# Minibinder variants against NosL

The starting design is an 82-residue helical minibinder set against NosL from Sutterellaceae.

Target sequence: MNSTGHYRRMLCAAGAAGLVLTLTGCSEKSEVPVKPVVLGAHDRCALCGMVITNYEGPKAELFLKGVAEPVKFCSGRDAFTFALQPENARRLTGFFVQSADTDPKAPVTAESFLDARKAFFVVGGRFEGVMGAEPAAFADKTAAEKFIQAWGGRIVRFEEVTLEAL

Starting binder: VRELFERFLRRFEEEFPRLFSRRIERQLRRQFERFRGRFHFGEEDSEEDEEEVRRFFRNQLLFLAVKGKDERLLAAQRALAQ

Here is the predicted structure of the unmutated complex.
Amino acid sequence: MNSTGHYRRMLCAAGAAGLVLTLTGCSEKSEVPVKPVVLGAHDRCALCGMVITNYEGPKAELFLKGVAEPVKFCSGRDAFTFALQPENARRLTGFFVQSADTDPKAPVTAESFLDARKAFFVVGGRFEGVMGAEPAAFADKTAAEKFIQAWGGRIVRFEEVTLEAL
Amino acid sequence: VRELFERFLRRFEEEFPRLFSRRIERQLRRQFERFRGRFHFGEEDSEEDEEEVRRFFRNQLLFLAVKGKDERLLAAQRALAQ
């Protein structure tokens, strides 16, 4: 009977459309990983106002809740100074820092940044960035241990970096 | 540029004597000498050089204020940036 086949087609279409729209539309949460951007010749440090690319040393970029563009810094020290202020710490959604073993003559590209929350930091040694004592970031602990042999200091993780340690 | 730095340092001491200390003065001077050596300033002080020294001075005070959780030093840093 043609009635039964027609009924089955209507039920399949209605059921699939209703379920998909309800589930998809109600709970979409965007967690696109943020990526650092290339630093341009006119980009200024959000803390000190200096043109970032005029100075050598590790650079940093932060992301804040509700702000699509990164906040840019001339050094890791300046980035931590900003991020450790309570009003900024509450909003922090991403923190990227150049490795201390980055070639100072290479262009600052997205690929030269580490996720600071996964990095190893050397603090309390002789290493300095543009504004003074710098938390030296590394992708792995072995690189940090080699760095200590040349520059001194101690290894900490992101959550342990304090301005007192600088 | 050293004369510019000395002017900012003297203004800090005069306007905020209770916040000014020999320890902060020595730290600011040490950092200034390293900063000056990393940046080529012209032989005569220009508006650009003065602005660069002002940015440096403000940054150092802001760092110390955040490090020490010192709200009075933070307010002083804002006032001295003018």

The structures and binding effects described here are all model predictions, not experimental findings.

Binder helix 2 lies against the target loop spanning E128 to M131, and the binder loop that follows reaches target Y55. Helix 3 runs from the target's L47 to M50 loop, past R77 and D78, to L163 and L166. Each variant is made from the current lead, initially the starting design, and compared with it.

## Helices 2 and 3 at the target loops

R38M+R55V replaces two binder arginines. R38, in helix 2, hydrogen-bonds to the backbone of target G129 and V130 and rests against V130. R55, in helix 3, lies over target C48, G49 and M50, near the like charge of R44. In this variant, the predicted interaction is greatly weakened. No reliable bound arrangement emerges. Methionine cannot supply arginine's hydrogen bonds and valine suits helices poorly, but the pair does not reveal which replacement matters more.

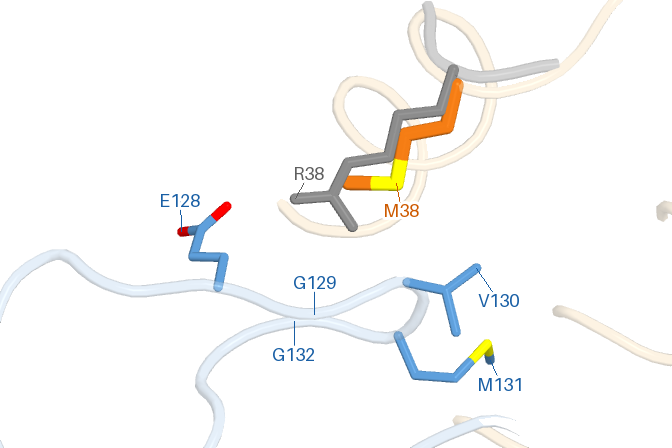
R38M is overlaid on the lead's pose near target G129 and V130, with the old side chain gray, the new one orange and target residues blue. These views use one predicted model apiece and draw its polar contacts as dashes; some don't hold up in repeat predictions, and the text doesn't count them.

R34L+N59L puts leucine at two polar binder positions. R34, in helix 2, forms a salt bridge with target E128. N59, in helix 3, touches target C48 and M131 and hydrogen-bonds to D78. Under this pair, predicted affinity goes down sharply. The binder's placement becomes uncertain. Leucine offers neither target carboxylate a polar partner, and its bulk may fit poorly at 59, though the two effects cannot be separated.

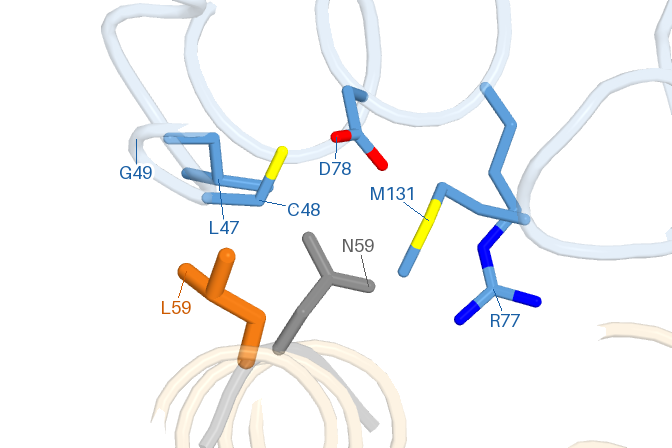
N59L is overlaid on the lead's pose among target C48, D78 and M131.

R38E reverses the charge of the binder residue that hydrogen-bonds to the target's G129 and V130 backbone. In the calculations, it appears to compromise binding. Again there is no dependable pose. Glutamate cannot donate hydrogen bonds to backbone carbonyls and would bring negative charge near target E128, either of which could explain the loss.

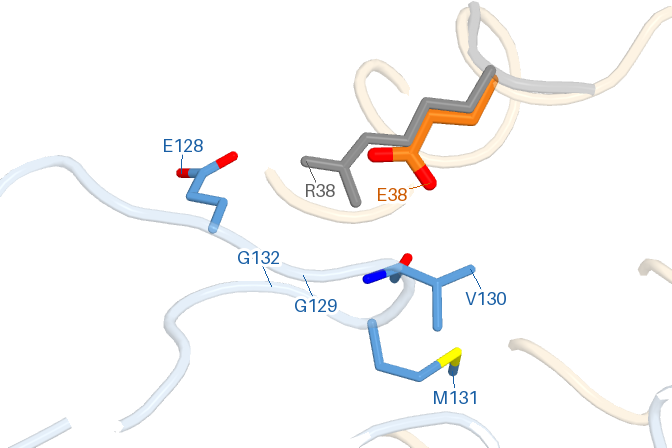
R38E is overlaid on the lead's pose beside target E128, G129 and V130.

R55A trims the binder arginine covering target C48, G49 and M50 to a methyl group. The predicted outcome is essentially no change in affinity. Alanine still touches C48 and M50. Binder E52 and R30 gain salt bridges to target R44 and E128, respectively, while binder Q60 loses its hydrogen bond to target R77. The long, charged side chain seems dispensable, and the starting design remains the current lead.

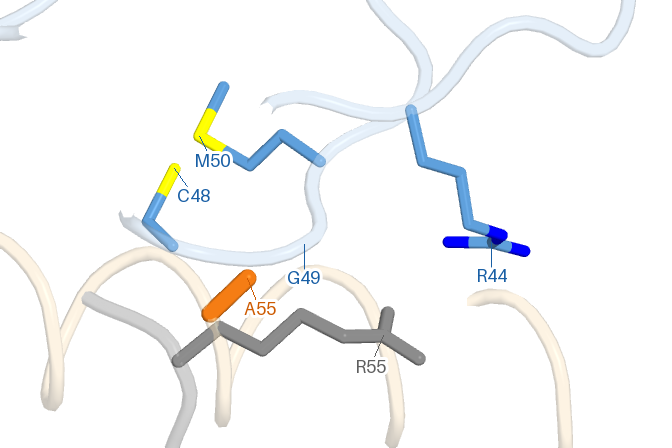
R55A is shown with target R44, C48, G49 and M50.

R38N+Q60E changes binder R38, at the target's G129 and V130 backbone, and binder Q60, which hydrogen-bonds from helix 3 to target R77 and the M131 backbone. In this variant, the modelled interaction is preserved. N38 keeps a hydrogen bond to the V130 backbone, and E60 forms a salt bridge with R77. A shorter hydrogen-bond donor may suffice at 38, or the salt bridge may be offsetting a loss. Neither replacement is carried forward.

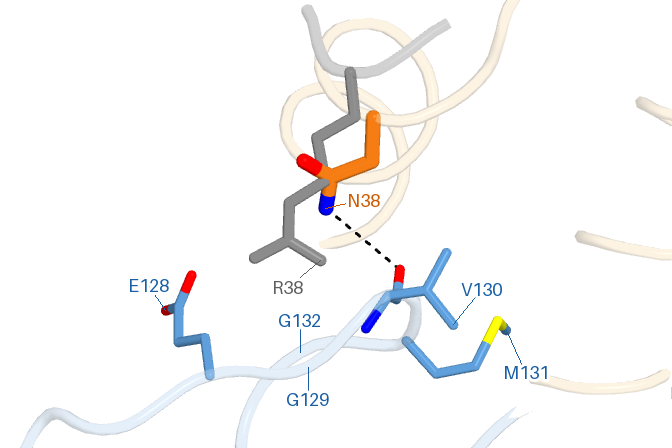
R38N is shown beside target G129, V130 and M131.

R55M places a long, uncharged side chain where the binder's arginine meets target C48, G49 and M50. Under R55M, computed affinity goes down. No trustworthy pose is available to explain why. Since both arginine and alanine are tolerated, neither length nor lost charge alone accounts for it. A sizeable hydrophobic group may be unwelcome here, which would also fit the earlier pair containing valine.

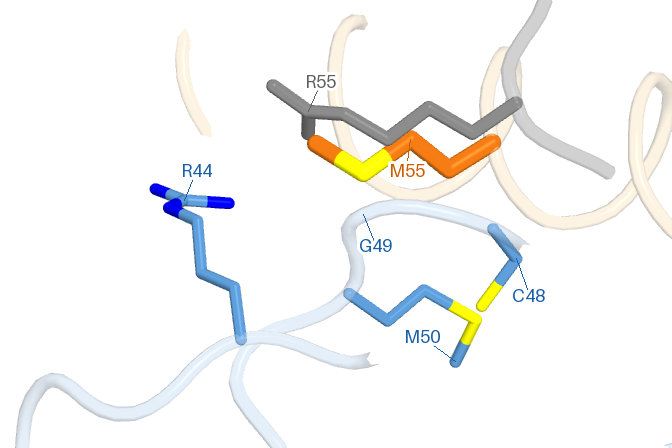
R55M is shown with target R44, C48, G49 and M50.

## The end of helix 3 and the face of helix 2

V66L lengthens a binder side chain late in helix 3, where valine touches target T81, Q85 and L163. It appears to boost predicted binding substantially and becomes the current lead. Of those partners, leucine retains only Q85. Elsewhere, binder F35 gains target V130 and binder R55 loses target C48. These contacts do not explain so large a gain. Leucine favors helices more than the beta-branched valine does, so it may steady helix 3 or seat it differently.

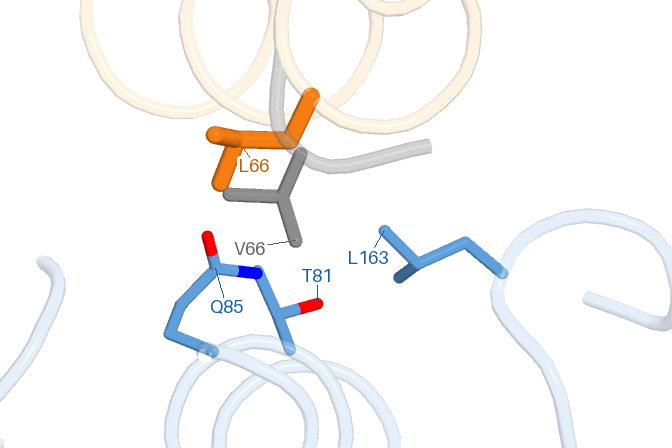
V66L is shown with target T81, Q85 and L163.

Q31Y introduces an aromatic ring in binder helix 2, where glutamine only grazes target M131 and G132. The predicted outcome is a gain of affinity, and Y31 joins V66L in the current lead. Tyrosine settles against G132, and binder R55 regains target C48. Glycine leaves the target backbone exposed, plausibly giving the flat ring a surface to lie on.

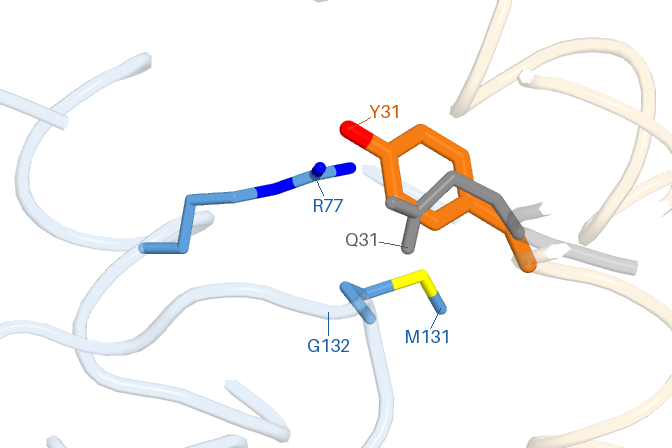
Q31Y is shown near target R77, M131 and G132.

F35P replaces the binder's helix 2 phenylalanine, which now contacts target M50, Y55 and V130. In this variant, the predicted interaction is weakened. Proline makes no lasting contact with the target. The likely costs are the loss of a ring bridging hydrophobic side chains and the disturbance of a helix by a residue with no backbone NH.

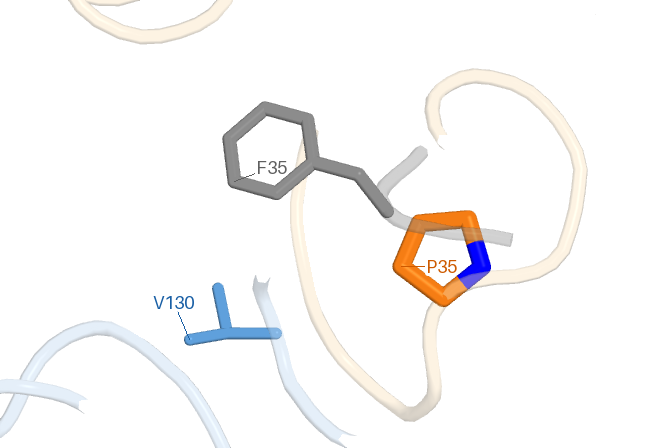
F35P is shown near target V130, with the earlier binder overlaid on the new pose.

## Along helix 3

E52D+R55N shortens two binder side chains a turn apart. In the current lead, E52 forms a salt bridge with target R44, touches M50 and hydrogen-bonds to Y55. Binder R55 still covers target C48, G49 and M50, close to R44. Under this pair, predicted affinity goes up, and both replacements enter the current lead.

D52 gives up the salt bridge but keeps M50 and the hydrogen bond, and also presses against target Y55. N55 retains target C48 and M50. Binder E51 takes over the bridge to R44, binder F41 reaches target Y55, and binder R38 gains contact with target E128. Shorter polar groups may allow a closer fit while easing repulsion from R44. Neither replacement can be credited alone, and removing the same charge with alanine earlier brought no predicted gain.

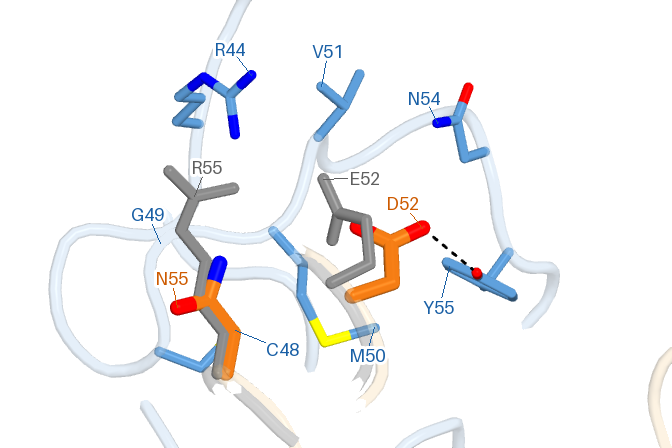
E52D+R55N is shown with target R44, C48, M50 and Y55.

E3R+N59G reverses a charge in binder helix 1, which has no stable target contact at that position, and removes the binder asparagine that touches target C48 and M131 and hydrogen-bonds to D78. The pair appears to be neutral for modelled binding and is not kept. R3 also stays out of contact, and G59 only brushes target C48, R77 and M131. Binder N55 gains a hydrogen bond to the target's G49 backbone and binder F56 reaches target M50, which may compensate for the lost contacts. The bond to D78 thus seems nonessential in this setting, so crowding or the change at 34 may better explain the earlier leucine pair.

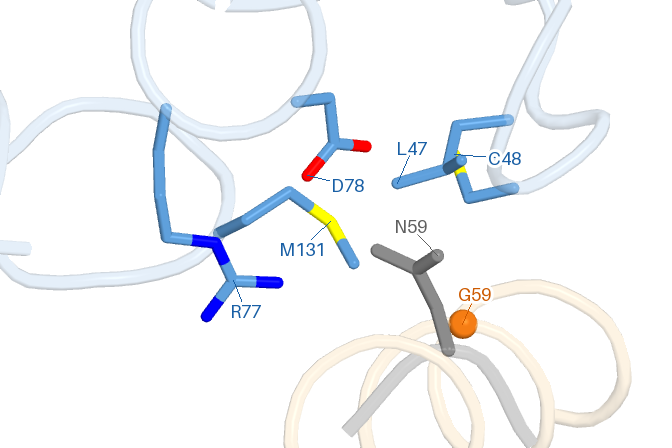
N59G is shown among target C48, R77, D78 and M131.

L62Y+E71P enlarges the binder's helix 3 leucine, which rests on target L47, and puts proline in helix 4 at a position without persistent target contact. The predicted outcome is no appreciable change in affinity, so the current lead stands. Y62 touches target L47 and T81, P71 makes no steady contact, and binder N59 loses target M131. There seems to be room for the ring, although the proline could mask its effect.

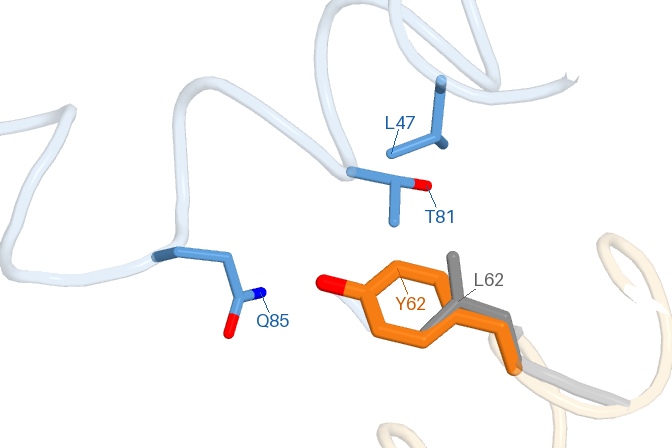
L62Y, from the paired variant, is shown with target L47, T81 and Q85.

L62Y alone makes the same replacement against target L47, leaving binder E71 in place. In this variant, the computed interaction is preserved, and the current lead is unchanged. Tyrosine again reaches both L47 and T81. The proline is therefore unlikely to have hidden a benefit, and leucine probably already supplies the useful packing here.

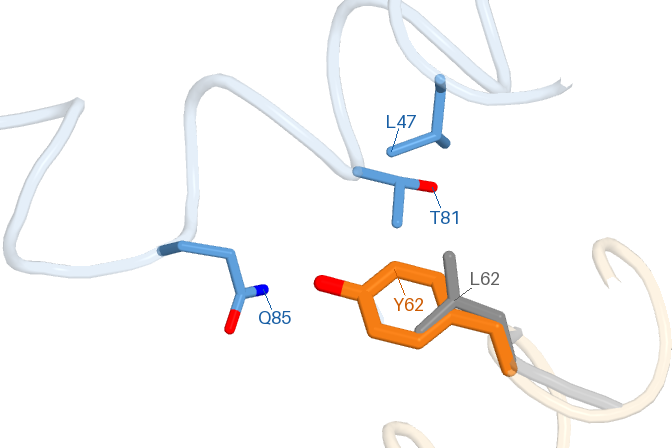
L62Y is shown as a single replacement with target L47, T81 and Q85.

## The end of helix 2 and its loop

F39W enlarges the binder loop ring that contacts target Y55, E56 and V130. Under F39W, predicted affinity goes down. Tryptophan keeps only Y55. Binder F41 and D52 lose their packing against target Y55, and binder N59 loses target M131, although binder R38 gains a hydrogen bond to the target's E128 backbone. The larger ring probably disrupts the close fit of its neighbors around the target tyrosine.

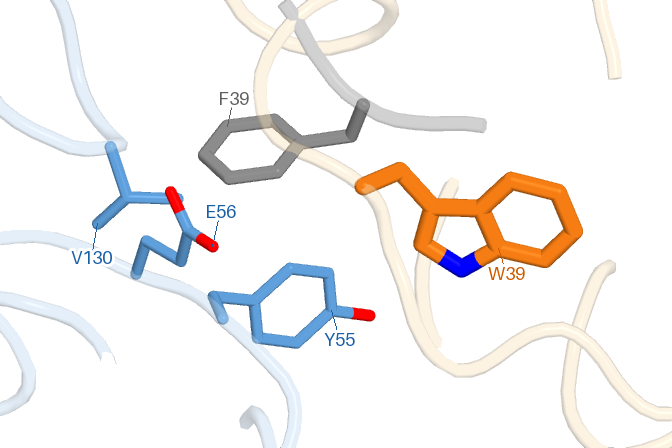
F39W is shown with target Y55, E56 and V130.

R38V puts a short hydrophobic side chain in place of the binder arginine, which now lies against target E128 and G129 and hydrogen-bonds to the G129 backbone. It appears to compromise predicted binding. Valine holds no consistent target contact. Binder F39 loses target E56 and V130, and binder F41 loses target Y55, while binder R30 and Y31 pick up target E128 and G132, respectively. Like methionine and glutamate, valine lacks a side-chain hydrogen-bond donor, suggesting that such a donor helps hold the binder's aromatic loop in position.

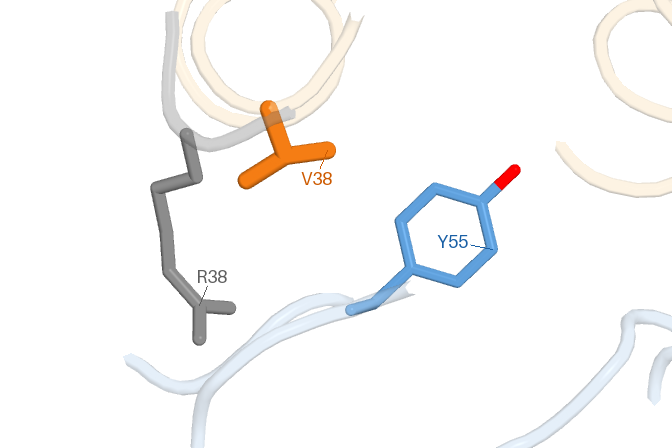
R38V is shown with target Y55, with the earlier binder overlaid on the new pose.

## The assembled complex

The best design carries Q31Y+E52D+R55N+V66L. Its interface is modelled with confidence, and its predicted binding is far better than that of the starting design.

Final binder: VRELFERFLRRFEEEFPRLFSRRIERQLRRYFERFRGRFHFGEEDSEEDEEDVRNFFRNQLLFLALKGKDERLLAAQRALAQ

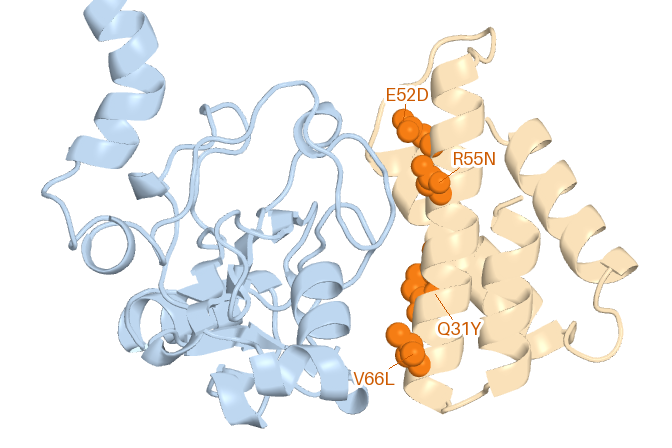
The whole final complex is shown with the target pale blue, the binder pale orange and the side chains that differ from the start as orange spheres.

## What NosL wants from a binder

The predictions favor an aromatic cluster of binder F35, F39 and F41 around target Y55, extending to M50 and V130. Beside it, binder position 38 seems to need a hydrogen-bond donor for the target backbone, and binder R34 pairs with target E128. Tyrosine is favored over glutamine at binder 31, although its contact with target G132 does not persist in the final model.

Along binder helix 3, the predictions favor the short polar pair D52 and N55 over target M50, with binder E51 meeting target R44. Binder N59 and Q60 provide polar partners for target D78 and R77, though neither appears irreplaceable. Farther along, binder L62 meets target L47, with tyrosine serving about equally well, and binder F63 and K67 engage the target's L163 and L166 region. Leucine at binder 66, against target Q85, gives the largest predicted gain.

In the binder, the predictions argue against proline at 35, tryptophan at 39, glutamate or valine at 38, and methionine at 55. They also disfavor the hydrophobic pairs R38M+R55V and R34L+N59L, which strip polar groups from positions facing the target's backbone and charged side chains.